Biochemist: Which surface of the target does the binder cover?

Structural biologist: A helical face of a bacterial PhoU domain-containing protein, with nonpolar side chains set among polar and charged ones. An 88-residue minibinder lies against it, mainly through its first and fourth helices. The structures and the effects of replacements all come from computed predictions, not measurements.

Biochemist: The target sequence is: MVVLRKSIEDLHRDLVVSCTLVESMVSDAVRAVSGASGFFEDLNLQGEILHQRESSLEKQCLELLTLHQPVAGDLRRIAAVLKVARELKNISRLAVDIAQFASYFSSSTCASLVGQLESMGYLAARSISDSIEAYIREDILLMQTVFETRTTVAEQLIDVMQLLQEVVREQKQAVTEAVYLLECARSLAALTDHSSEVAAHVYYLKHGEILPRKRRAA

The starting binder, our first parent sequence, is: SPGADIFDRIVRKLQDLARKVNFSRDYRRWLDRVLRRLERARRRGDYRDVRRFLERSRRDVRRDQRDPDMRRFLLALIDAMIYLVDKA

Modelled complex:
């Protein structure tokens, strides 16, 4: 009992280290959307670190499940660590992708489009932080905020799609940049999907059930 | 529904996009077909048909669109639509 509790606490502390690294990665990726540079090599290295940390956490979780055969709340805590670690790895990969796509639209051909992506980036970064806080504090209200942000960012993606179609119609030479802007916007929306998955584990920890995606909006 | 289904809001916004964009007559006809399938999907709560149609559209654009710049853009646009449909 004492050994299991300490091991769960150690897992959780290790997960929090990964959370901190991912928040930094997302912050850097969002700054790249605004034209900041010099992050990409560091982001690639950090992405490799997150991949290895996810693998290490997965191994530790499986060992605890095998050794102790935990039940009830302890089982749910270990399962949540496993699943959240996977979400953090996915978020880190998206951060690298976002920075890479952003490197292709450094000119302000469409200032309003860049402003729209900056808004999406701000909301995505806040969503990641809110989801981590919701998970750590088991905060249902903050979980709901994360779900609402996901919807807002999905609607912003549609606005970007409309604006890019108008830009390409008026300036065919902008099409390559438009493709990268769209891929960046889609990746920012995908960040909020993963933050919603992290936040949904609050419900799992409290109720023993995974909240279906269709119920997350209601 | 009084609570405004978030998935309904995303679909309605995508439908509004389909009405506003006008590259060509063929593109308008394609978007109209997407719009009708989206409306049926929304009523039924089942988006598999519109998703399959978008996947077919993706293959058709890859095969038939000769302008490589427009091809890349249309493929990216279809991929974004599939992404949004997968959320519904």
């Amino acid at each position: 009992m004492v050994v299991l509790r300490k091991s769960i606490e150690d897992l959780h502390r290790d997960l929090v280290v990964s959370c901190t690294l991912v928040e930094s990665m997302v912050s850097d990726a969002v700054r790249a959307v605004s034209g900041a540079s010099g992050f990409f090599e560091d982001l690639n290295l950090q992405g490799e670190i997150l991949h290895q940390r996810e693998s290490s956490l997965e191994k530790q979780c499986l060992e605890l499940l095998t050794l102790h055969q935990p039940v009830a709340g302890d089982l749910r805590r270990i399962a949540a660590v496993l699943k959240v670690a996977r979400e953090l790895k996915n978020i880190s990969r998206l951060a690298v992708d976002i920075a890479q796509f952003a490197s292709y639209f450094s000119s302000s051909t469409c200032a309003s489009l860049v402003g729209q992506l900056e808004s999406m980036g701000y909301l995505a970064a806040r969503s990641i932080s809110d989801s981590i806080e919701a998970y750590i504090r088991e905060d249902i209200l903050l979980m709901q905020t994360v779900f609402e942000t996901r919807t807002t960012v999905a609607e912003q993606l549609i606005d970007v799609m409309q604006l890019l179609q108008e830009v390409v119609r008026e300036q065919k030479q902008a099409v390559t940049e438009a493709v990268y802007l769209l891929e960046c916007a889609r990746s920012l929306a995908a960040l909020t999907d993963h933050s919603s998955e992290v936040a949904a584990h609050v419900y799992y920890l409290k109720h023993g059930e995974i909240l279906p995606r269709k119920r997350r909006a209601a | 529904s009084p609570g405004a289904d978030i998935f309904d809001r995303i679909v309605r916004k995508l439908q509004d996009l389909a009405r506003k964009v006008n590259f060509s007559r063929d593109y308008r006809r394609w978007l109209d077909r997407v719009l009708r399938r989206l409306e049926r999907a929304r009523r039924r709560g089942d988006y598999r048909d519109v998703r399959r149609f978008l996947e077919r559209s993706r293959r058709d654009v890859r095969r038939d669109q000769r302008d490589p710049d427009m091809r890349r853009f249309l493929l990216a646009l279809i991929d974004a639509m599939i992404y949004l449909v997968d959320k519904a």

Residues numbered above 88 are therefore the target's. What comes of Lys87→Arg, where the binder's lysine forms a salt bridge with Asp193 and sits near Arg150?

Structural biologist: Expected binding is about the same, so the parent sequence stays. Arginine keeps the salt bridge and adds a backbone hydrogen bond with Arg150, but still faces its like charge. Either basic residue seems to serve.

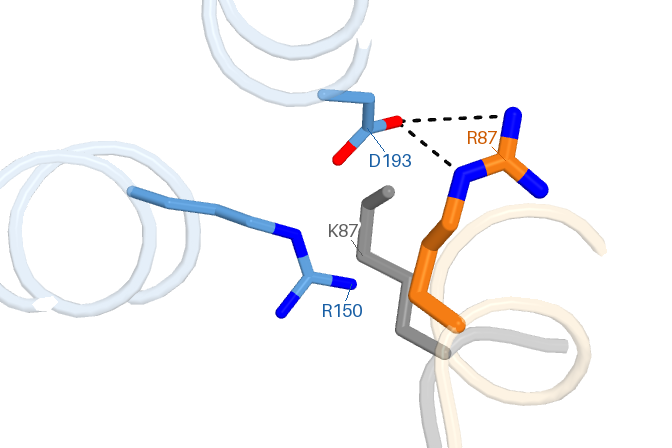
Lys87→Arg beside Arg150 and Asp193, with the old side chain gray, the new one orange and target residues blue. These views use one predicted model apiece and draw its polar contacts as dashes; only those that persist from model to model count as bonds in the text.

Biochemist: Arg72 only grazes Thr176, Val179 and Tyr180. What about Arg72→Val?

Structural biologist: That variant is expected to be a weaker binder. Valine packs against Val179, but perhaps this edge of the interface suits a long polar side chain better.

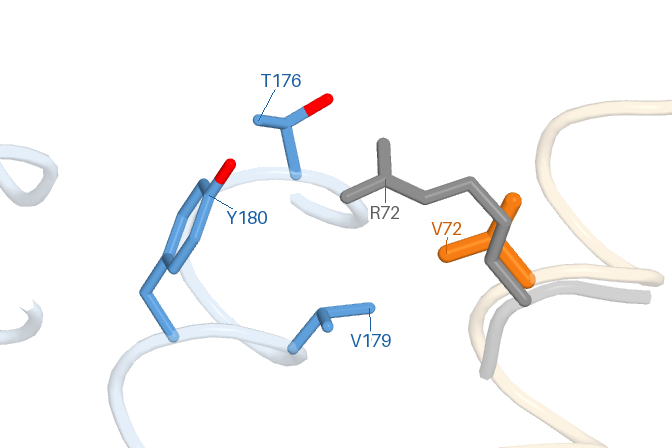
Arg72→Val near the target's Thr176, Val179 and Tyr180.

Biochemist: And Asp67→Ala with Ala88→Trp? The aspartate has no lasting target contact, and the terminal alanine just brushes Lys214.

Structural biologist: The pair is expected to be an equally strong binder, roughly, and is not kept. Ala67 makes no steady contact either. Trp88 lies against Arg150, Thr151 and Ala154, but Lys87 loses its salt bridge, possibly cancelling any gain.

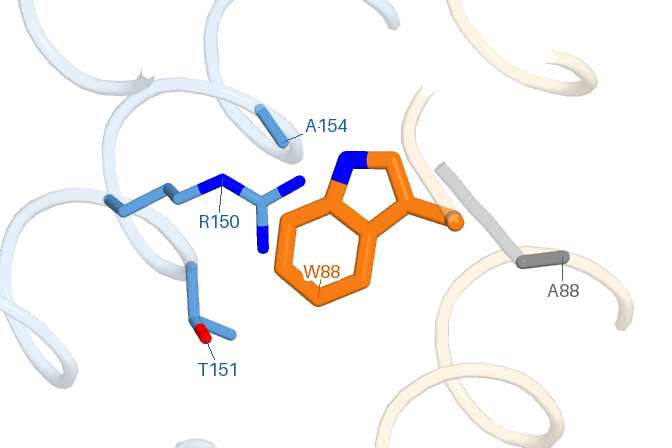
Ala88→Trp with the target's Arg150, Thr151 and Ala154.

Biochemist: Tyr83 packs against Leu157, Arg186, Ala189, Ala190 and Asp193, and hydrogen-bonds to Asp193 and the backbone of both alanines. What does Tyr83→Lys do?

Structural biologist: It gives what is expected to be a far weaker binder. Lysine touches Arg186 and pairs with Asp193, but a salt bridge apparently cannot replace the ring's packing and the hydroxyl's hydrogen bonds.

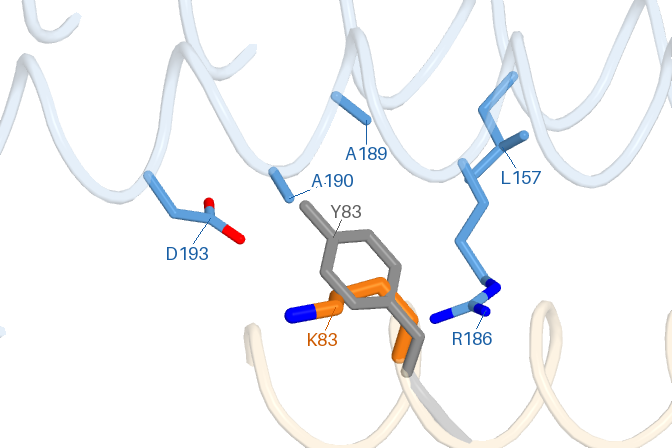
Tyr83→Lys amid the target's Leu157, Arg186, Ala189, Ala190 and Asp193.

Biochemist: In the loop after the first helix, Asn22 skims Arg169, while Phe23 rests on Gln165, Val168 and Arg169. How does Asn22→Trp with Phe23→Lys fare?

Structural biologist: A much weaker binder is expected. Trp22 packs against and hydrogen-bonds to Gln165, while Lys23 finds no steady partner. Losing the phenyl ring is a plausible cause, though this variant cannot separate the replacements.

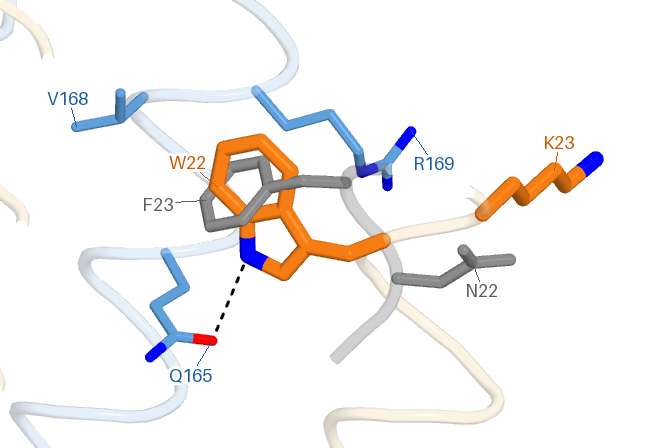
Asn22→Trp and Phe23→Lys by the target's Gln165, Val168 and Arg169.

Biochemist: Leu84 sits against Leu157, Ile158 and Met161. What happens with Leu84→Pro?

Structural biologist: This is expected to be a far weaker binder, and its placement on the target is too uncertain to read contacts from. Proline lacks a backbone amide hydrogen and probably disrupts the fourth helix.

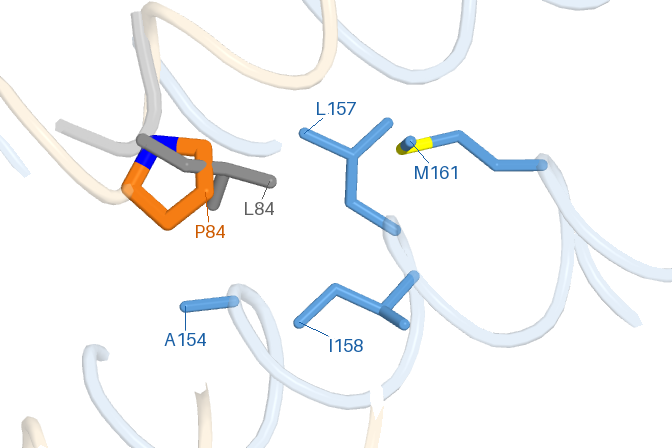
Leu84→Pro near the target's Ala154, Leu157, Ile158 and Met161.

Biochemist: And Leu84→Ile, against the same patch?

Structural biologist: We expect a weaker binder. Isoleucine keeps Leu157 and Ile158 but misses Met161. It branches closer to the backbone, so shape seems to matter as well as hydrophobicity.

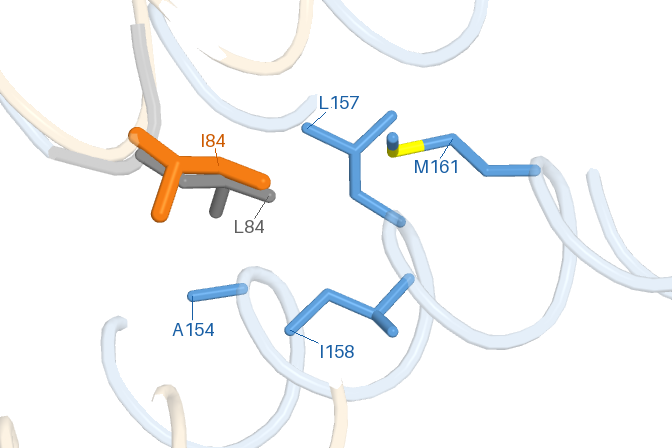
Leu84→Ile near the target's Ala154, Leu157, Ile158 and Met161.

Biochemist: What about Phe23→Asp alone, where the ring covers Gln165, Val168 and Arg169?

Structural biologist: The result is expected to be a weaker binder. Aspartate makes no stable contact, even with Arg169 nearby. With neither charge finding a partner here, the position likely needs nonpolar bulk.

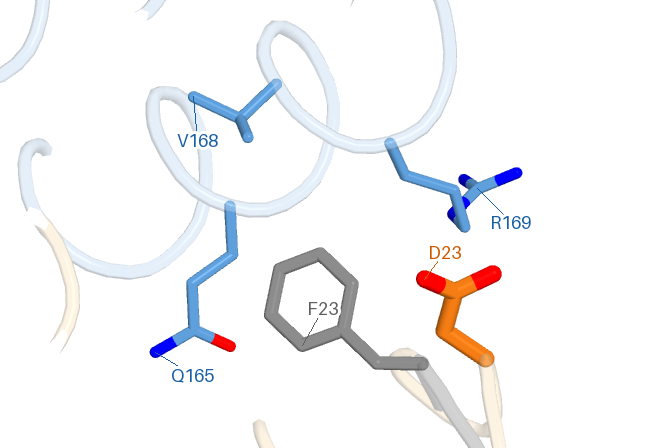
Phe23→Asp by the target's Gln165, Val168 and Arg169.

Biochemist: Suppose Leu84→Phe comes with Lys87→Arg, changing the residues that meet the Met161 patch and Asp193?

Structural biologist: Together they make a weaker binder, by prediction. Arg87 keeps the salt bridge. Phe84 touches Ala154, Leu157 and Ile158 but not Met161, and Tyr83 loses its hydrogen bond to Ala190. Since Lys87→Arg alone is neutral, the ring is the likelier cause.

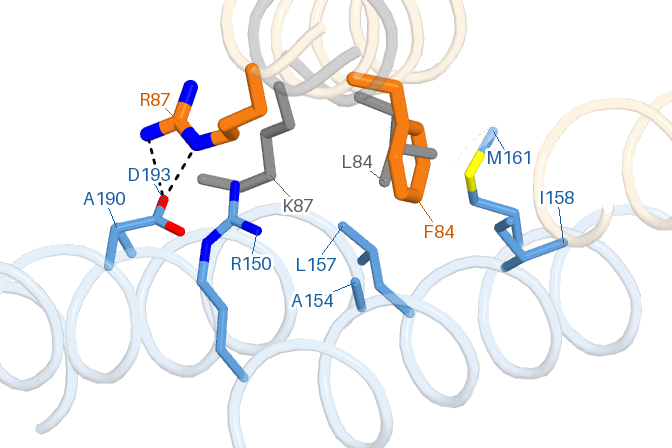
Leu84→Phe and Lys87→Arg, with target residues including Arg150, Met161, Ala190 and Asp193.

Biochemist: How about Arg72→Leu, at that light contact with Thr176, Val179 and Tyr180?

Structural biologist: It too is expected to be a weaker binder. Leucine hardly reaches Val179, and Tyr83 stops packing against Asp193. Both aliphatic replacements point to a preference for arginine, though its sparse contacts don't show why.

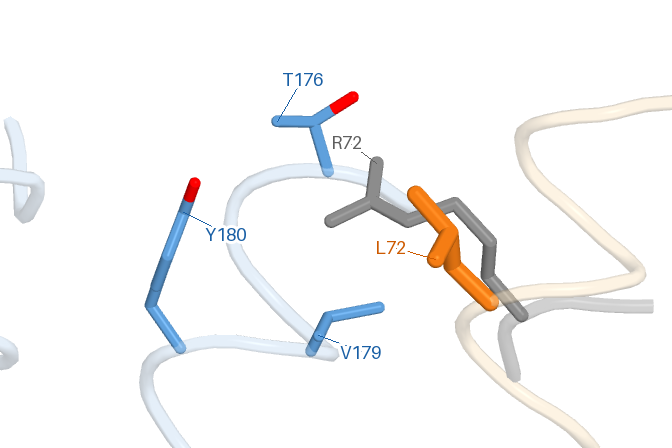
Arg72→Leu near the target's Thr176, Val179 and Tyr180.

Biochemist: Ile10 leans on Ile158, and Asn22 is at the fringe of Arg169. What of Ile10→Ala with Asn22→Gly?

Structural biologist: This variant is expected to be a stronger binder and becomes the parent sequence. Ala10 still meets Ile158, and Gly22 still grazes Arg169. The binder's Ile6 now reaches Ile158, while Leu14 gains packing on Met161 and a backbone hydrogen bond with Gln165, though a few other contacts lapse. Smaller residues may let the first helix reseat, but neither replacement can be credited alone.

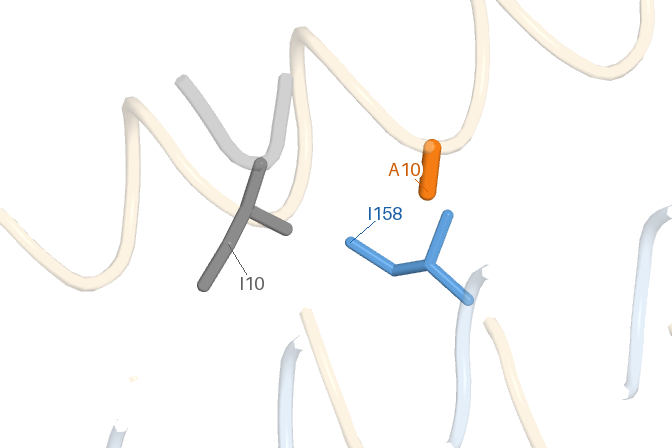
Ile10→Ala at the target's Ile158, with the old binder laid onto the new pose.

Biochemist: In this parent sequence, Leu77 contacts Met161. What does Leu77→Phe bring?

Structural biologist: Neither a stronger nor a weaker binder is expected, so leucine stays. The ring adds Gln165 and Leu182, but Ile6 leaves Ile158 and Leu14 loses its hydrogen bond. Gains and losses may balance.

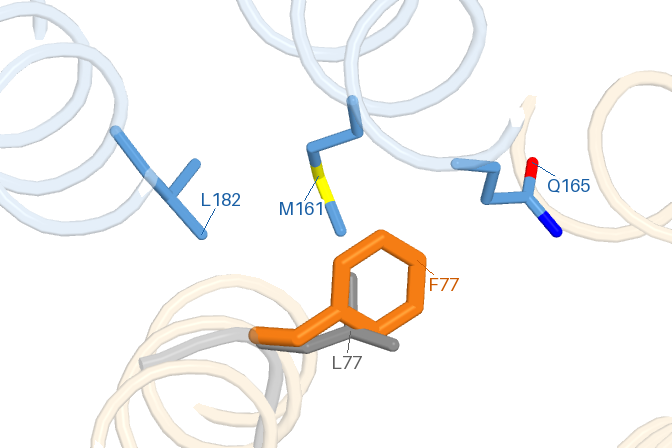
Leu77→Phe with the target's Met161, Gln165 and Leu182.

Biochemist: Ile6 now nestles against Ala154 and Ile158. And Ile6→Ser?

Structural biologist: That is expected to make a weaker binder. Serine only skims Glu155 and Ile158, and is probably too small and polar to cover this nonpolar spot.

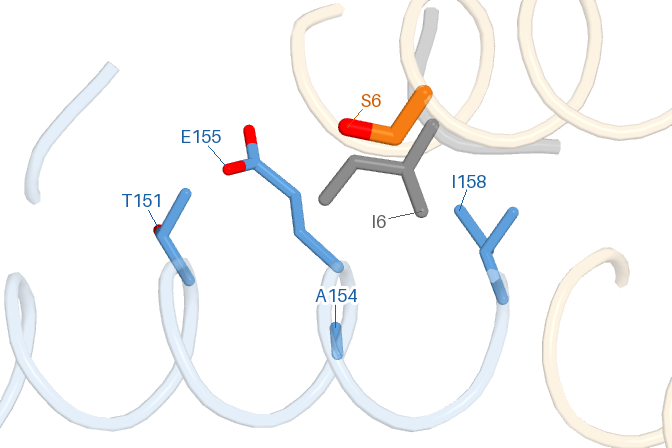
Ile6→Ser near the target's Thr151, Ala154, Glu155 and Ile158.

Biochemist: Glu39, in the second helix, has no regular contact with the target. What about Glu39→Arg?

Structural biologist: A stronger binder is expected, and this becomes the parent sequence. Arg39 has no steady target partner either. Lys13 and Leu14 gain contacts with Gln162 while others fade, so any effect is presumably indirect; the contacts don't explain it.

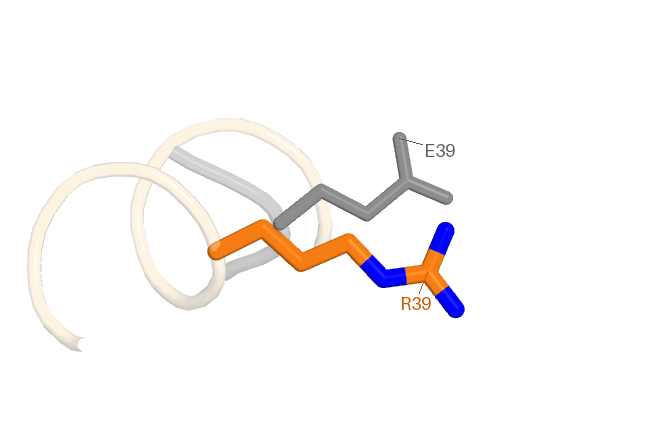
Glu39→Arg, with no target residue close enough to draw.

Biochemist: Ala80 packs against Met161. What follows from Ala80→Arg?

Structural biologist: The expectation is a far weaker binder, with no reliable binding arrangement. A long, charged side chain probably cannot fit where the fourth helix lies so close to the methionine.

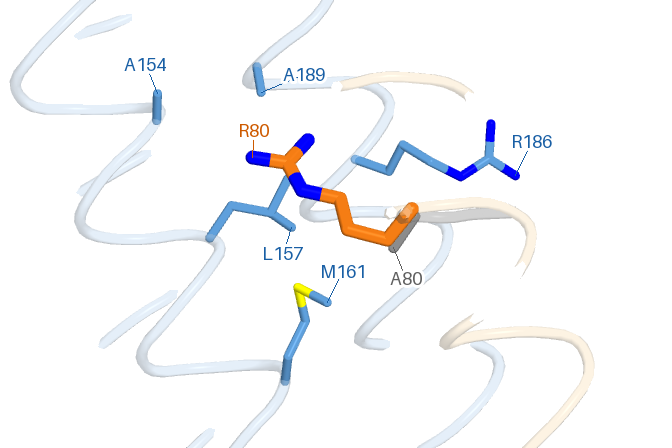
Ala80→Arg laid onto the earlier design's pose, near the target's Ala154, Leu157, Met161, Arg186 and Ala189.

Biochemist: Val21 touches Arg169 and shares a backbone hydrogen bond with it. How does Val21→Leu do?

Structural biologist: It is expected to be a stronger binder, and takes over as the parent sequence. Leucine keeps both interactions and extends to Gln165 and Glu166, probably covering the carbon-rich stems of these polar side chains.

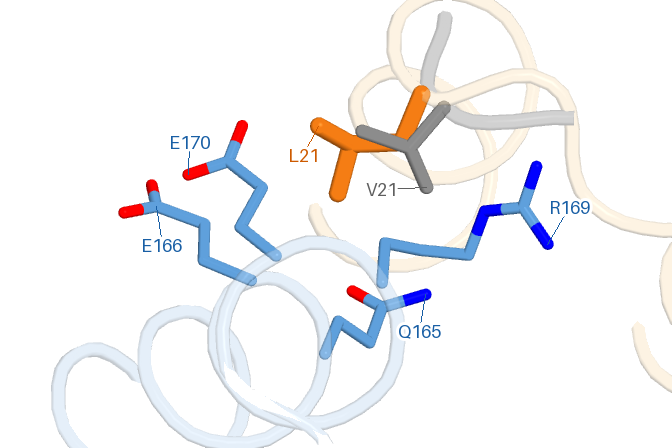
Val21→Leu by the target's Gln165, Glu166, Arg169 and Glu170.

Biochemist: And Leu21→Arg, where leucine now spans Gln165, Glu166 and Arg169?

Structural biologist: Here the prediction is a weaker binder, so leucine remains. Arginine forms salt bridges with Glu166 and Glu170 and keeps the backbone hydrogen bond, but the packing goes, and Lys13 and Leu17 lose contacts too. Exposed charge pairs seem worth less than nonpolar cover here.

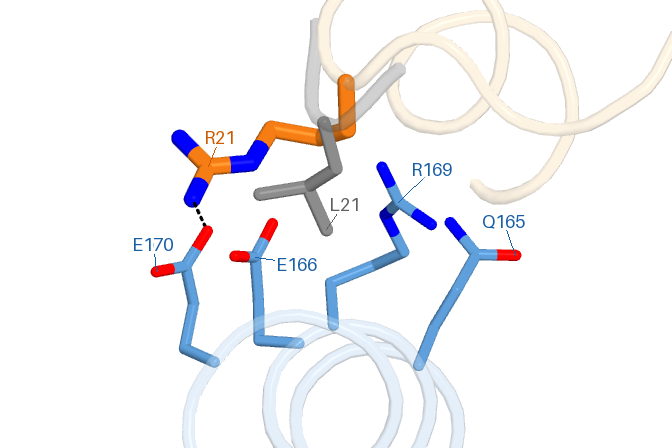
Leu21→Arg by the target's Gln165, Glu166, Arg169 and Glu170.

Biochemist: Which design comes out best overall?

Structural biologist: The one carrying Ile10→Ala, Val21→Leu, Asn22→Gly and Glu39→Arg. It has a confidently modelled interface and is expected to be a far stronger binder than the start.

Its sequence is: SPGADIFDRAVRKLQDLARKLGFSRDYRRWLDRVLRRLRRARRRGDYRDVRRFLERSRRDVRRDQRDPDMRRFLLALIDAMIYLVDKA

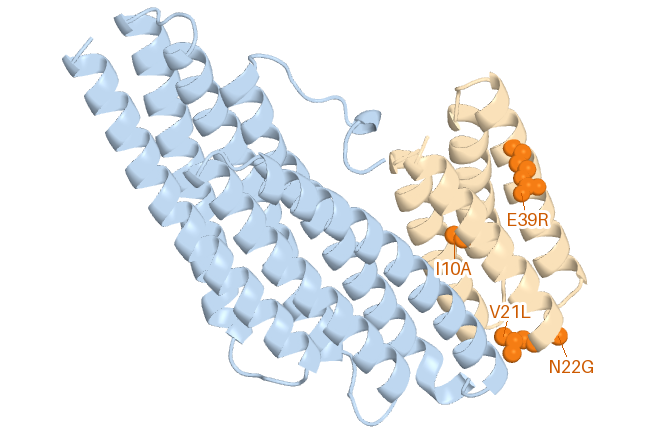
The final complex, with the target pale blue, the binder pale orange and side chains that differ from the start as orange spheres.

Biochemist: So what does this target want from a binder?

Structural biologist: The predictions favor well-fitted nonpolar cover from Ala154 to Arg169. On the binder, that means isoleucine at 6 over Ile158, leucine at 21 and phenylalanine at 23 around Gln165 and Arg169, and a small residue at 80 and leucine at 84 against Met161. Leu14, Leu77 and Phe73 complete that cover. Tyrosine at 83 supplies both packing and hydrogen bonds, and lysine or arginine at 87 pairs with Asp193. They also favor Ala10 and Gly22 as a pair, and arginine at 39 and 72 for less clear reasons.

They disfavor proline in the fourth helix, a long charged residue at 80, isoleucine and probably phenylalanine at 84, and trading packing for polarity or charge at 6, 21, 23 or 83, even when a salt bridge forms.